Reading nanobody variants against an Spx/MgsR family regulator

The surface this nanobody covers is a patch of helices and adjoining loops on an Spx/MgsR family RNA polymerase-binding regulatory protein from Sulfuricurvum. It combines a tryptophan and several leucines with a polar stretch of serine, glutamate and histidine. Every structure and outcome here is computed, and none rests on a binding measurement.

Target sequence: MVRVFGIKNCDSVKKALQFLNAHSVPYEFHDFKTAPVGKEKISQWGRLVPVSTLFNTKGTTYRTLGLKSLALDDSGKIGWMSEHNLLIKRPVIESPKGLIVGFDPSQYEGIFAHAGQ

Starting nanobody: QVQLVESGGGLVQPGGSLRLSCAASGFSLSSSRVRALGWFRQAPGQGLEAVAAIIVRTGSAYYADSVKGRFTISRDNSKNTLYLQMNSLRAEDTAVYYCAAELRDSPGDPDSEFYWGQGTLVTVSS

Modelled complex:
């Protein structure tokens, strides 16, 4: 089962869903706004990929909260992401082949474009 | 009407201490709407820098490296007041200090509104 976490009105999420649809990959979409994820889920992701990979430093939420100047370790990053899911890079995709963070068409081709198998 | 009012700033010698207070009105610091509380500072000609913050739900505190071990953020919910205890002050701590509160804007929305005090000046000079 493929699960896509993000915000519906996010360009990277839209591109990811378009890719999955074009390759007939079934998925469930989990919207951070209506079904936020908590510390336990984010910690599970942090055991699959580096926590810094999950942590969105490019968005308005990161800048407005002033997090650059706070000395956050992995536990701190997980805590802040749990309180503000917009601090999580989008999309996060749970797949049988692993956790994928962000939209990267080359990575998606290697993971999802194998319908003939 | 959310208000934050800082007090406790002033002139202090290097190595000295000050305690800043931030009195909140129009909301309770313990309200479930409150996501984070913090202190920011702005030195002349510099941008805003977060100094200390609390995630309210967990009570966890976080600090800038430049102030770790010297500054302590705390709150007294019965007085509806946030504090910053500043010890071992240095010249580079000279700034206007702002209290800030992040409140959830609407139910189920990940967005927030930020509310700021007007600031209190701390001058550290020999």
């Amino acid at each position: 089962m493929v699960r896509v976490f993000g915000i519906k009105n996010c360009d990277s999420v839209k591109k990811a869903l378009q890719f999955l649809n074009a390759h007939s990959v079934p998925y469930e979409f989990h919207d951070f706004k209506t079904a936020p994820v908590g510390k336990e889920k984010i910690s599970q992701w942090g055991r699959l990929v580096p926590v810094s990979t999950l942590f969105n430093t490019k968005g308005t939420t990161y800048r407005t909260l002033g997090l650059k100047s706070l000395a956050l370790d992995d536990s701190g990053k997980i805590g802040w992401m749990s309180e503000h899911n917009l601090l999580i890079k989008r999309p996060v995709i749970e797949s049988p082949k692993g956790l994928i963070v962000g939209f990267d068409p080359s990575q998606y081709e290697g993971i999802f474009a194998h319908a003939g198998q | 009407q959310v208000q934050l009012v800082e007090s406790g700033g002033g002139l202090v010698q290097p190595g000295g201490s000050l305690r800043l207070s931030c009195a909140a009105s129009g909301f309770s610091l313990s309200s479930s709407r409150v996501r984070a509380l913090g202190w920011f500072r702005q030195a002349p000609g510099q941008g805003l820098e977060a100094v200390a913050a609390i995630i309210v739900r967990t009570g966890s505190a976080y600090y800038a490296d430049s102030v770790k071990g010297r500054f302590t953020i705390s709150r007294d919910n019965s007085k509806n007041t946030l504090y910053l205890q500043m010890n071992s002050l240095r010249a580079e701590d000279t700034a206007v200090y702002y209290c800030a509160a992040e409140l959830r804007d609407s139910p189920g929305d990940p967005d927030s509104e930020f509310y700021w005090g007007q600031g209190t000046l701390v001058t550290v000079s020999s």

Numbering runs sequentially along each chain and does not follow an antibody scheme. At the start, the binder's Ala36, Ala53, Ile55 and Tyr62 gather around target Trp80, while its Arg35, Arg57 and Glu102 meet the stretch from Ser82 to His84. Framework residues Phe40 and Ala50 lie against the target between Leu65 and Leu70. Each candidate adds one mutation to the template, meaning the best design so far, and is compared with it.

Mutating glycine 108 to glutamate in CDR3 makes predicted binding weaker. Neither residue keeps a steady contact with the target, so the contacts do not explain the loss. The loop may need glycine's backbone freedom, or may tolerate another negative charge poorly.

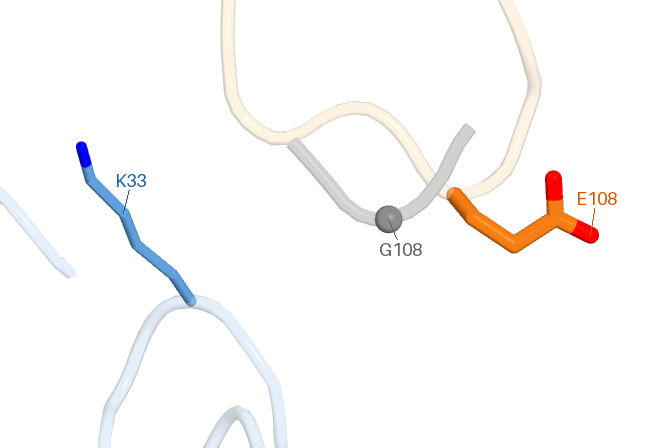
Glycine 108 to glutamate, with the old side chain in gray, the new one in orange and target Lys33 in blue. Here and below, any dashes link polar atoms that lie close in one sampled model; the description keeps to bonds found in a majority of the models.

With arginine 57 to serine in CDR2, computed binding goes down sharply. The arginine hydrogen-bonds to target Ser82 and rests against Glu83, with which it forms a salt bridge. The serine candidate cannot be placed reliably on the target, plausibly because a short, neutral side chain supplies neither the reach nor the charge.

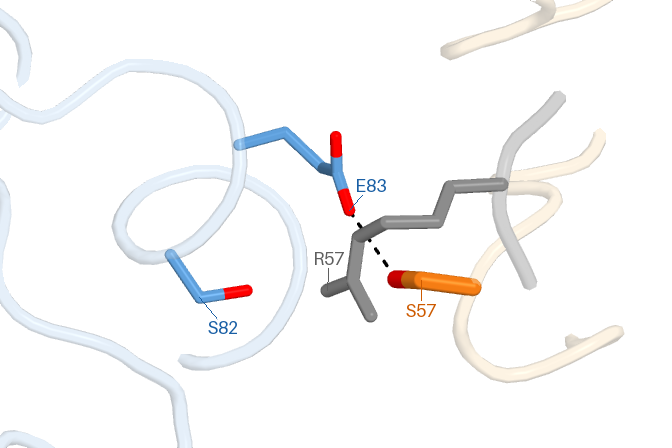
Arginine 57 to serine, beside target Ser82 and Glu83.

Changing the same arginine 57 to alanine is predicted to be strongly deleterious. A methyl group cannot replace the polar bonds to target Ser82 and Glu83, and no dependable binding mode emerges. Since serine and alanine both fare badly, the likely cause is the loss of arginine itself.

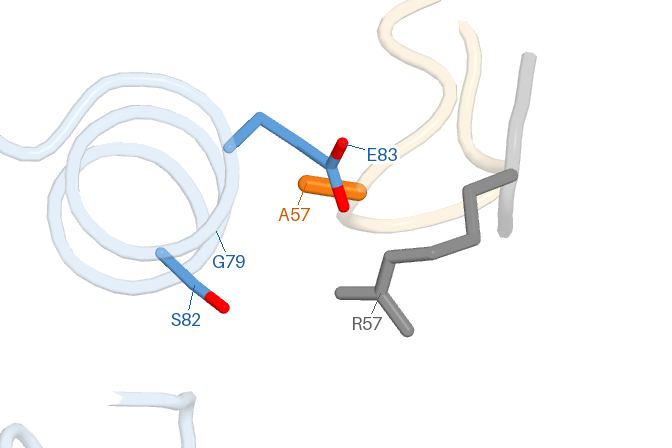
Arginine 57 to alanine, overlaid on the template's pose, with target Gly79, Ser82 and Glu83.

Alanine 36 to histidine, in CDR1, is predicted to be neutral. Alanine touches target Trp80, and histidine keeps that contact while also reaching Leu65. Elsewhere, binder Ala64 comes against target Ser69. There appears to be room for a ring, but the cost of burying its polar nitrogens may cancel the extra packing. The template keeps alanine.

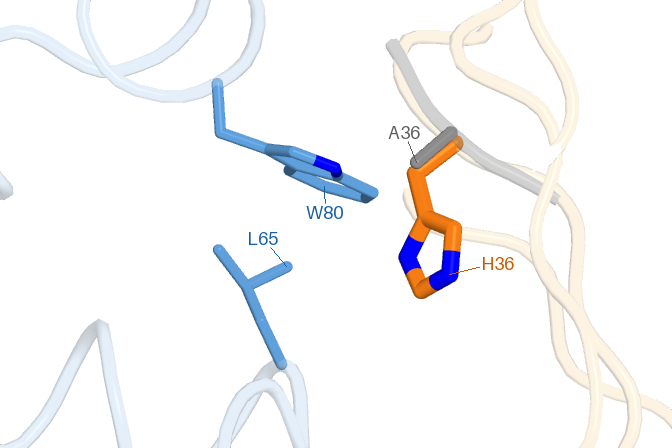
Alanine 36 to histidine, with target Leu65 and Trp80.

The candidate carrying arginine 35 to tyrosine in CDR1 has much weaker predicted binding. Arginine donates a hydrogen bond to the backbone of target Glu83 and leans on His84, whereas with tyrosine the binder's placement is uncertain. A rigid ring probably cannot follow the flexible arginine's path to that backbone.

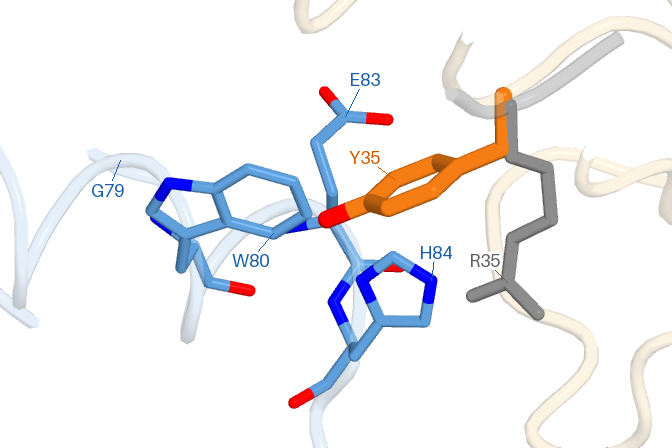
Arginine 35 to tyrosine, superimposed on the template's pose, with target Trp80, Glu83 and His84.

In CDR2, isoleucine 55 to tyrosine sends computed binding far down. Isoleucine fits against target Gly79, Trp80 and Glu83, where the glycine's lack of a side chain lets it approach the helix closely. The candidate has no convincing bound arrangement, which suggests that tyrosine is too bulky for this spot.

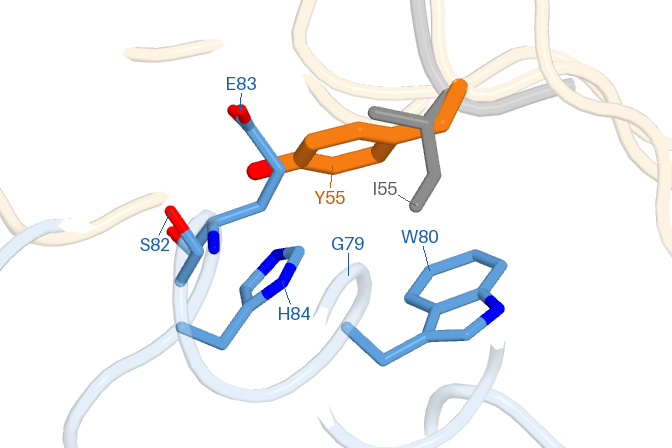
Isoleucine 55 to tyrosine, overlaid on the template's pose, with target residues including Gly79, Trp80 and Glu83.

For proline 110 to arginine in CDR3, predicted binding is much weaker. Proline sits against target Lys33, and the arginine candidate gives no trustworthy complex. The mutation would bring a positive charge near a lysine and also remove a restraint on the loop backbone, either of which could contribute.

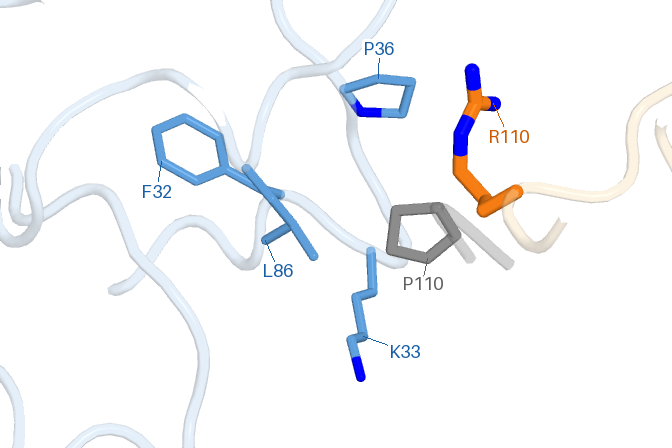
Proline 110 to arginine, with target Phe32, Lys33, Pro36 and Leu86.

Also in CDR3, glutamate 102 to tyrosine is predicted to be highly deleterious. Glutamate lies against target His84 and hydrogen-bonds to it. Tyrosine leaves the binding mode unresolved, perhaps because a large neutral ring is a poor stand-in for a carboxylate next to the histidine.

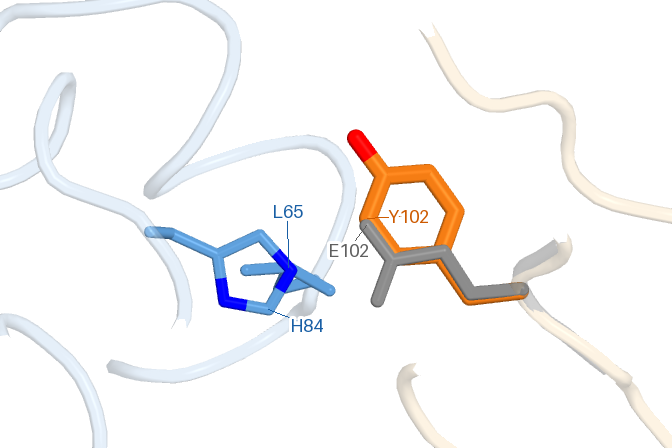
Glutamate 102 to tyrosine, placed on the template's pose, with target Leu65 and His84.

With glutamate 102 to aspartate, computed binding goes up. Aspartate keeps the hydrogen bond to target His84 but packs against Leu65 instead of the histidine, and binder Phe40 gains contact with target Gly66. The same acidic group on a shorter side chain may let the surfaces settle more closely. Asp102 joins the template.

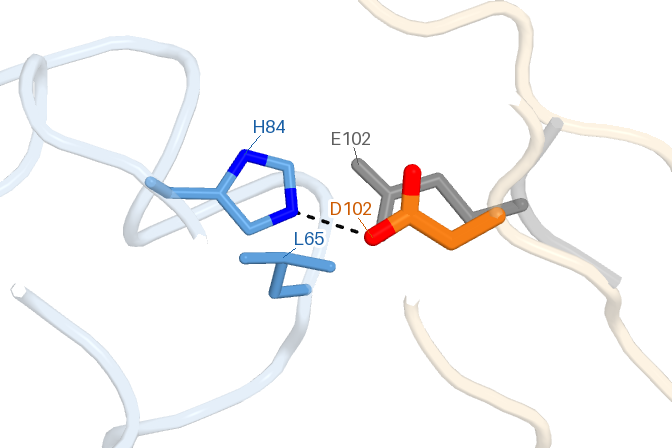
Glutamate 102 to aspartate, with target Leu65 and His84.

Mutating alanine 53 to tyrosine in CDR2 makes predicted binding far weaker. The alanine methyl sits directly against target Trp80, and with tyrosine the binder finds no reliable position. The tryptophan probably already fills the space that a second ring would need.

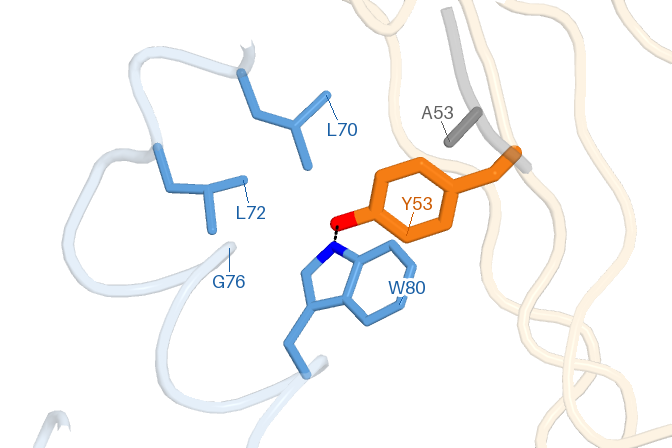
Alanine 53 to tyrosine, with target Leu70, Leu72, Gly76 and Trp80.

Isoleucine 55 to tyrosine, now on the Asp102 template, is predicted to be strongly deleterious. The fit against target Gly79, Trp80 and Glu83 again gives way to an uncertain complex, so the change in CDR3 does not seem to make room here.

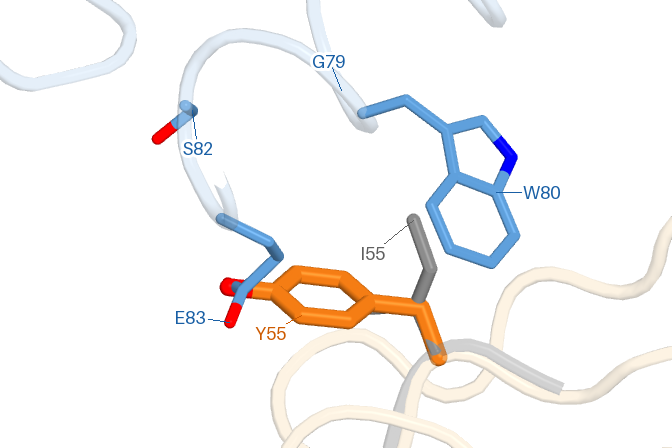
Isoleucine 55 to tyrosine, overlaid on the Asp102 template's pose, with target Gly79, Trp80, Ser82 and Glu83.

The candidate carrying phenylalanine 114 to methionine in CDR3 has stronger predicted binding. Phenylalanine packs against target Thr64 and Leu65, which methionine only grazes, and binder Arg35 gains a hydrogen bond to target His84. The local contacts do not account for the gain, although a slimmer, more flexible side chain might let neighboring parts of the interface adjust. Met114 is carried forward.

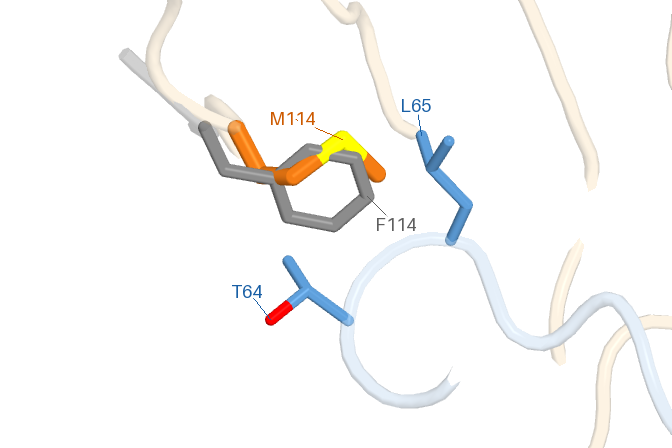
Phenylalanine 114 to methionine, with target Thr64 and Leu65.

On this template, arginine 35 to tyrosine takes computed binding steeply down. Arginine both touches and hydrogen-bonds to target His84. Tyrosine makes no lasting contact with the target, and the nanobody adopts a different pose, which suggests that Arg35 helps set its orientation.

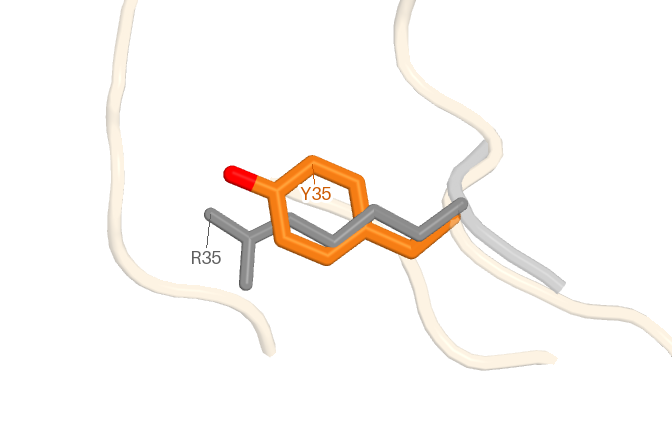
Arginine 35 to tyrosine, with the template laid onto the candidate's pose and no target residue near enough to draw.

Leucine 29 to isoleucine, in CDR1, leaves predicted binding about the same. Neither side chain engages the target consistently, and exchanging similar hydrophobic residues at such a position would be expected to matter little. Leucine stays.

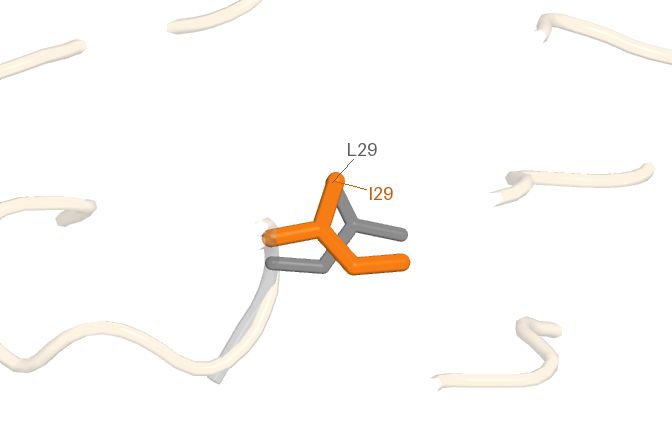
Leucine 29 to isoleucine, with no target residue close enough to show.

Changing isoleucine 55 to threonine makes predicted binding much weaker. Threonine is branched like isoleucine but smaller and polar, and the packing on target Gly79, Trp80 and Glu83 is replaced by an ill-defined complex. Taken with tyrosine, this suggests that the site needs both a suitable size and a nonpolar surface.

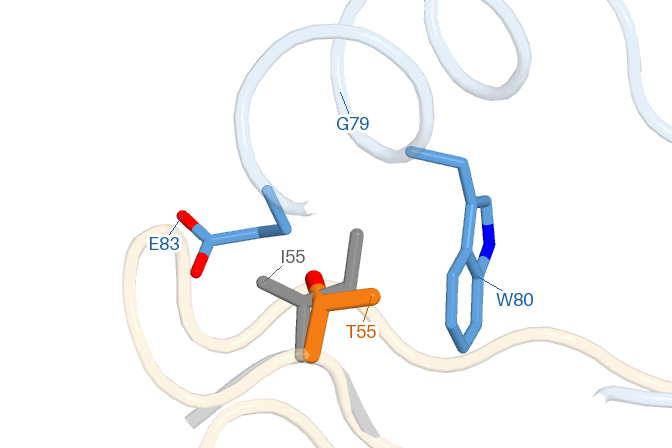
Isoleucine 55 to threonine, superimposed on the template's pose, with target Gly79, Trp80 and Glu83.

For arginine 35 to serine, computed binding goes down by a large margin. Serine is probably too short to reproduce arginine's hydrogen bond and packing with target His84, and no credible pose results. With both a small and an aromatic replacement disfavored, arginine's combination of length and charge looks important.

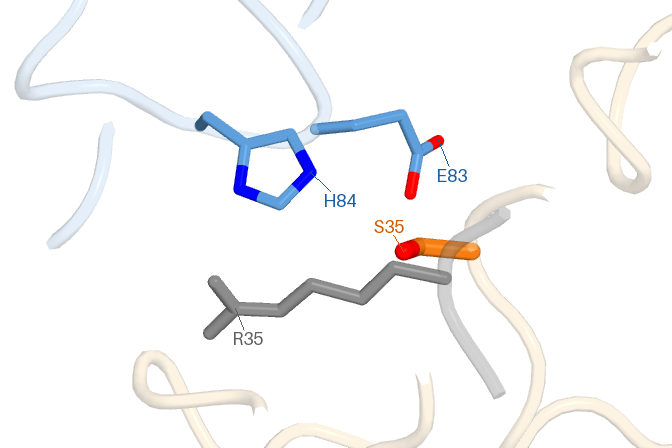
Arginine 35 to serine, with target Glu83 and His84.

Mutating aspartate 109 to serine in CDR3 is predicted to be beneficial. Neither residue holds a contact with the target, but the interface shifts elsewhere. Binder Arg35 and Arg104 gain salt bridges to target Glu83, and Arg35 now packs against that glutamate while giving up its hydrogen bond to His84. Binder Arg57 loses its packing on Glu83 but keeps the salt bridge. Removing a negative charge from the loop may free the arginines to pair with the target. Ser109 enters the template.

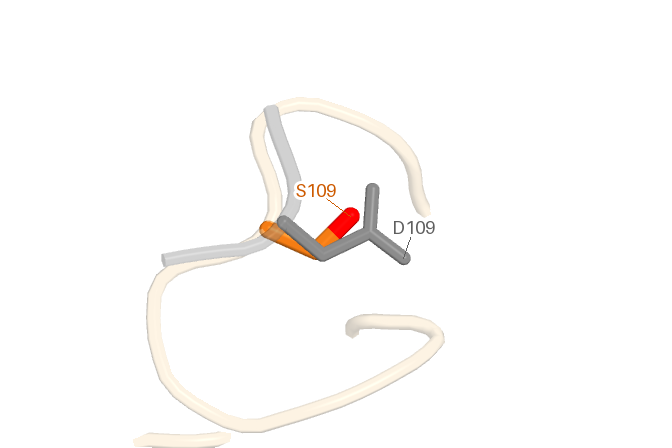
Aspartate 109 to serine, with no target residue within drawing range.

Isoleucine 55 to threonine on the Ser109 template gives far weaker predicted binding. Isoleucine still covers target Gly79, Trp80 and Glu83, and without it the binder again cannot be placed with confidence. The added salt bridges apparently cannot make up for this hydrophobic contact.

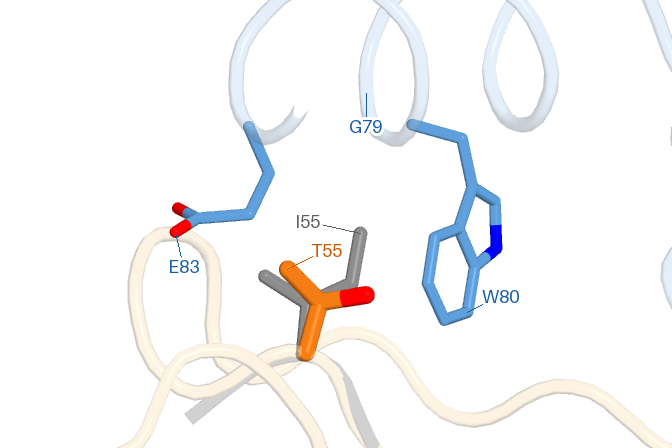
Isoleucine 55 to threonine, overlaid on the Ser109 template's pose, with target Gly79, Trp80 and Glu83.

The best design overall combines glutamate 102 to aspartate, phenylalanine 114 to methionine and aspartate 109 to serine, all in CDR3. Its predicted binding is far stronger than that of the starting nanobody, and its interface is modelled with confidence. It also shows a backbone hydrogen bond between binder Tyr63 and target Ala71 and a salt bridge between binder Asp111 and target Lys33, neither traceable to a single mutation.

Final nanobody: QVQLVESGGGLVQPGGSLRLSCAASGFSLSSSRVRALGWFRQAPGQGLEAVAAIIVRTGSAYYADSVKGRFTISRDNSKNTLYLQMNSLRAEDTAVYYCAADLRDSPGSPDSEMYWGQGTLVTVSS

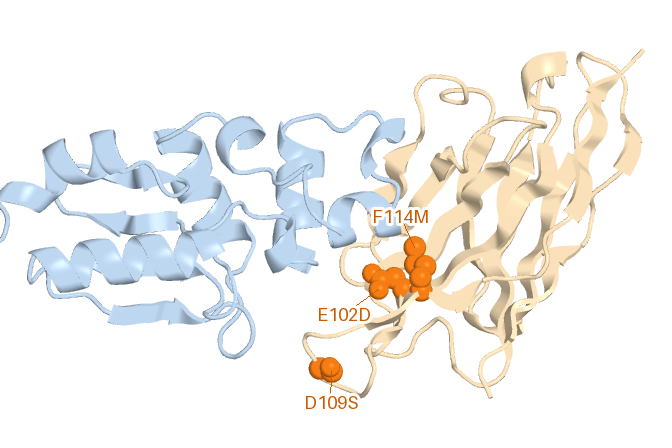
The final complex, with the target in pale blue, the binder in pale orange and the side chains that differ from the start as orange spheres.

For this target, the predictions favor compact nonpolar side chains against Trp80, with alanine at binder position 53 and isoleucine at 55. Position 36 accepts histidine without benefit. Along target Ser82, Glu83 and His84, they favor long, positive arginines at binder positions 35 and 57, supported by Arg104, and an acid at 102, preferably aspartate. In the rest of CDR3, they prefer glycine at 108, serine at 109, proline at 110 against target Lys33, and methionine over phenylalanine at 114.

The same predictions argue against tyrosine at binder positions 35, 53, 55 and 102, threonine at 55, short replacements for Arg35 or Arg57, and arginine at 110. They also disfavor glutamate at 108 and aspartate at 109, so loop charge deserves attention even where a residue makes no steady contact with the target.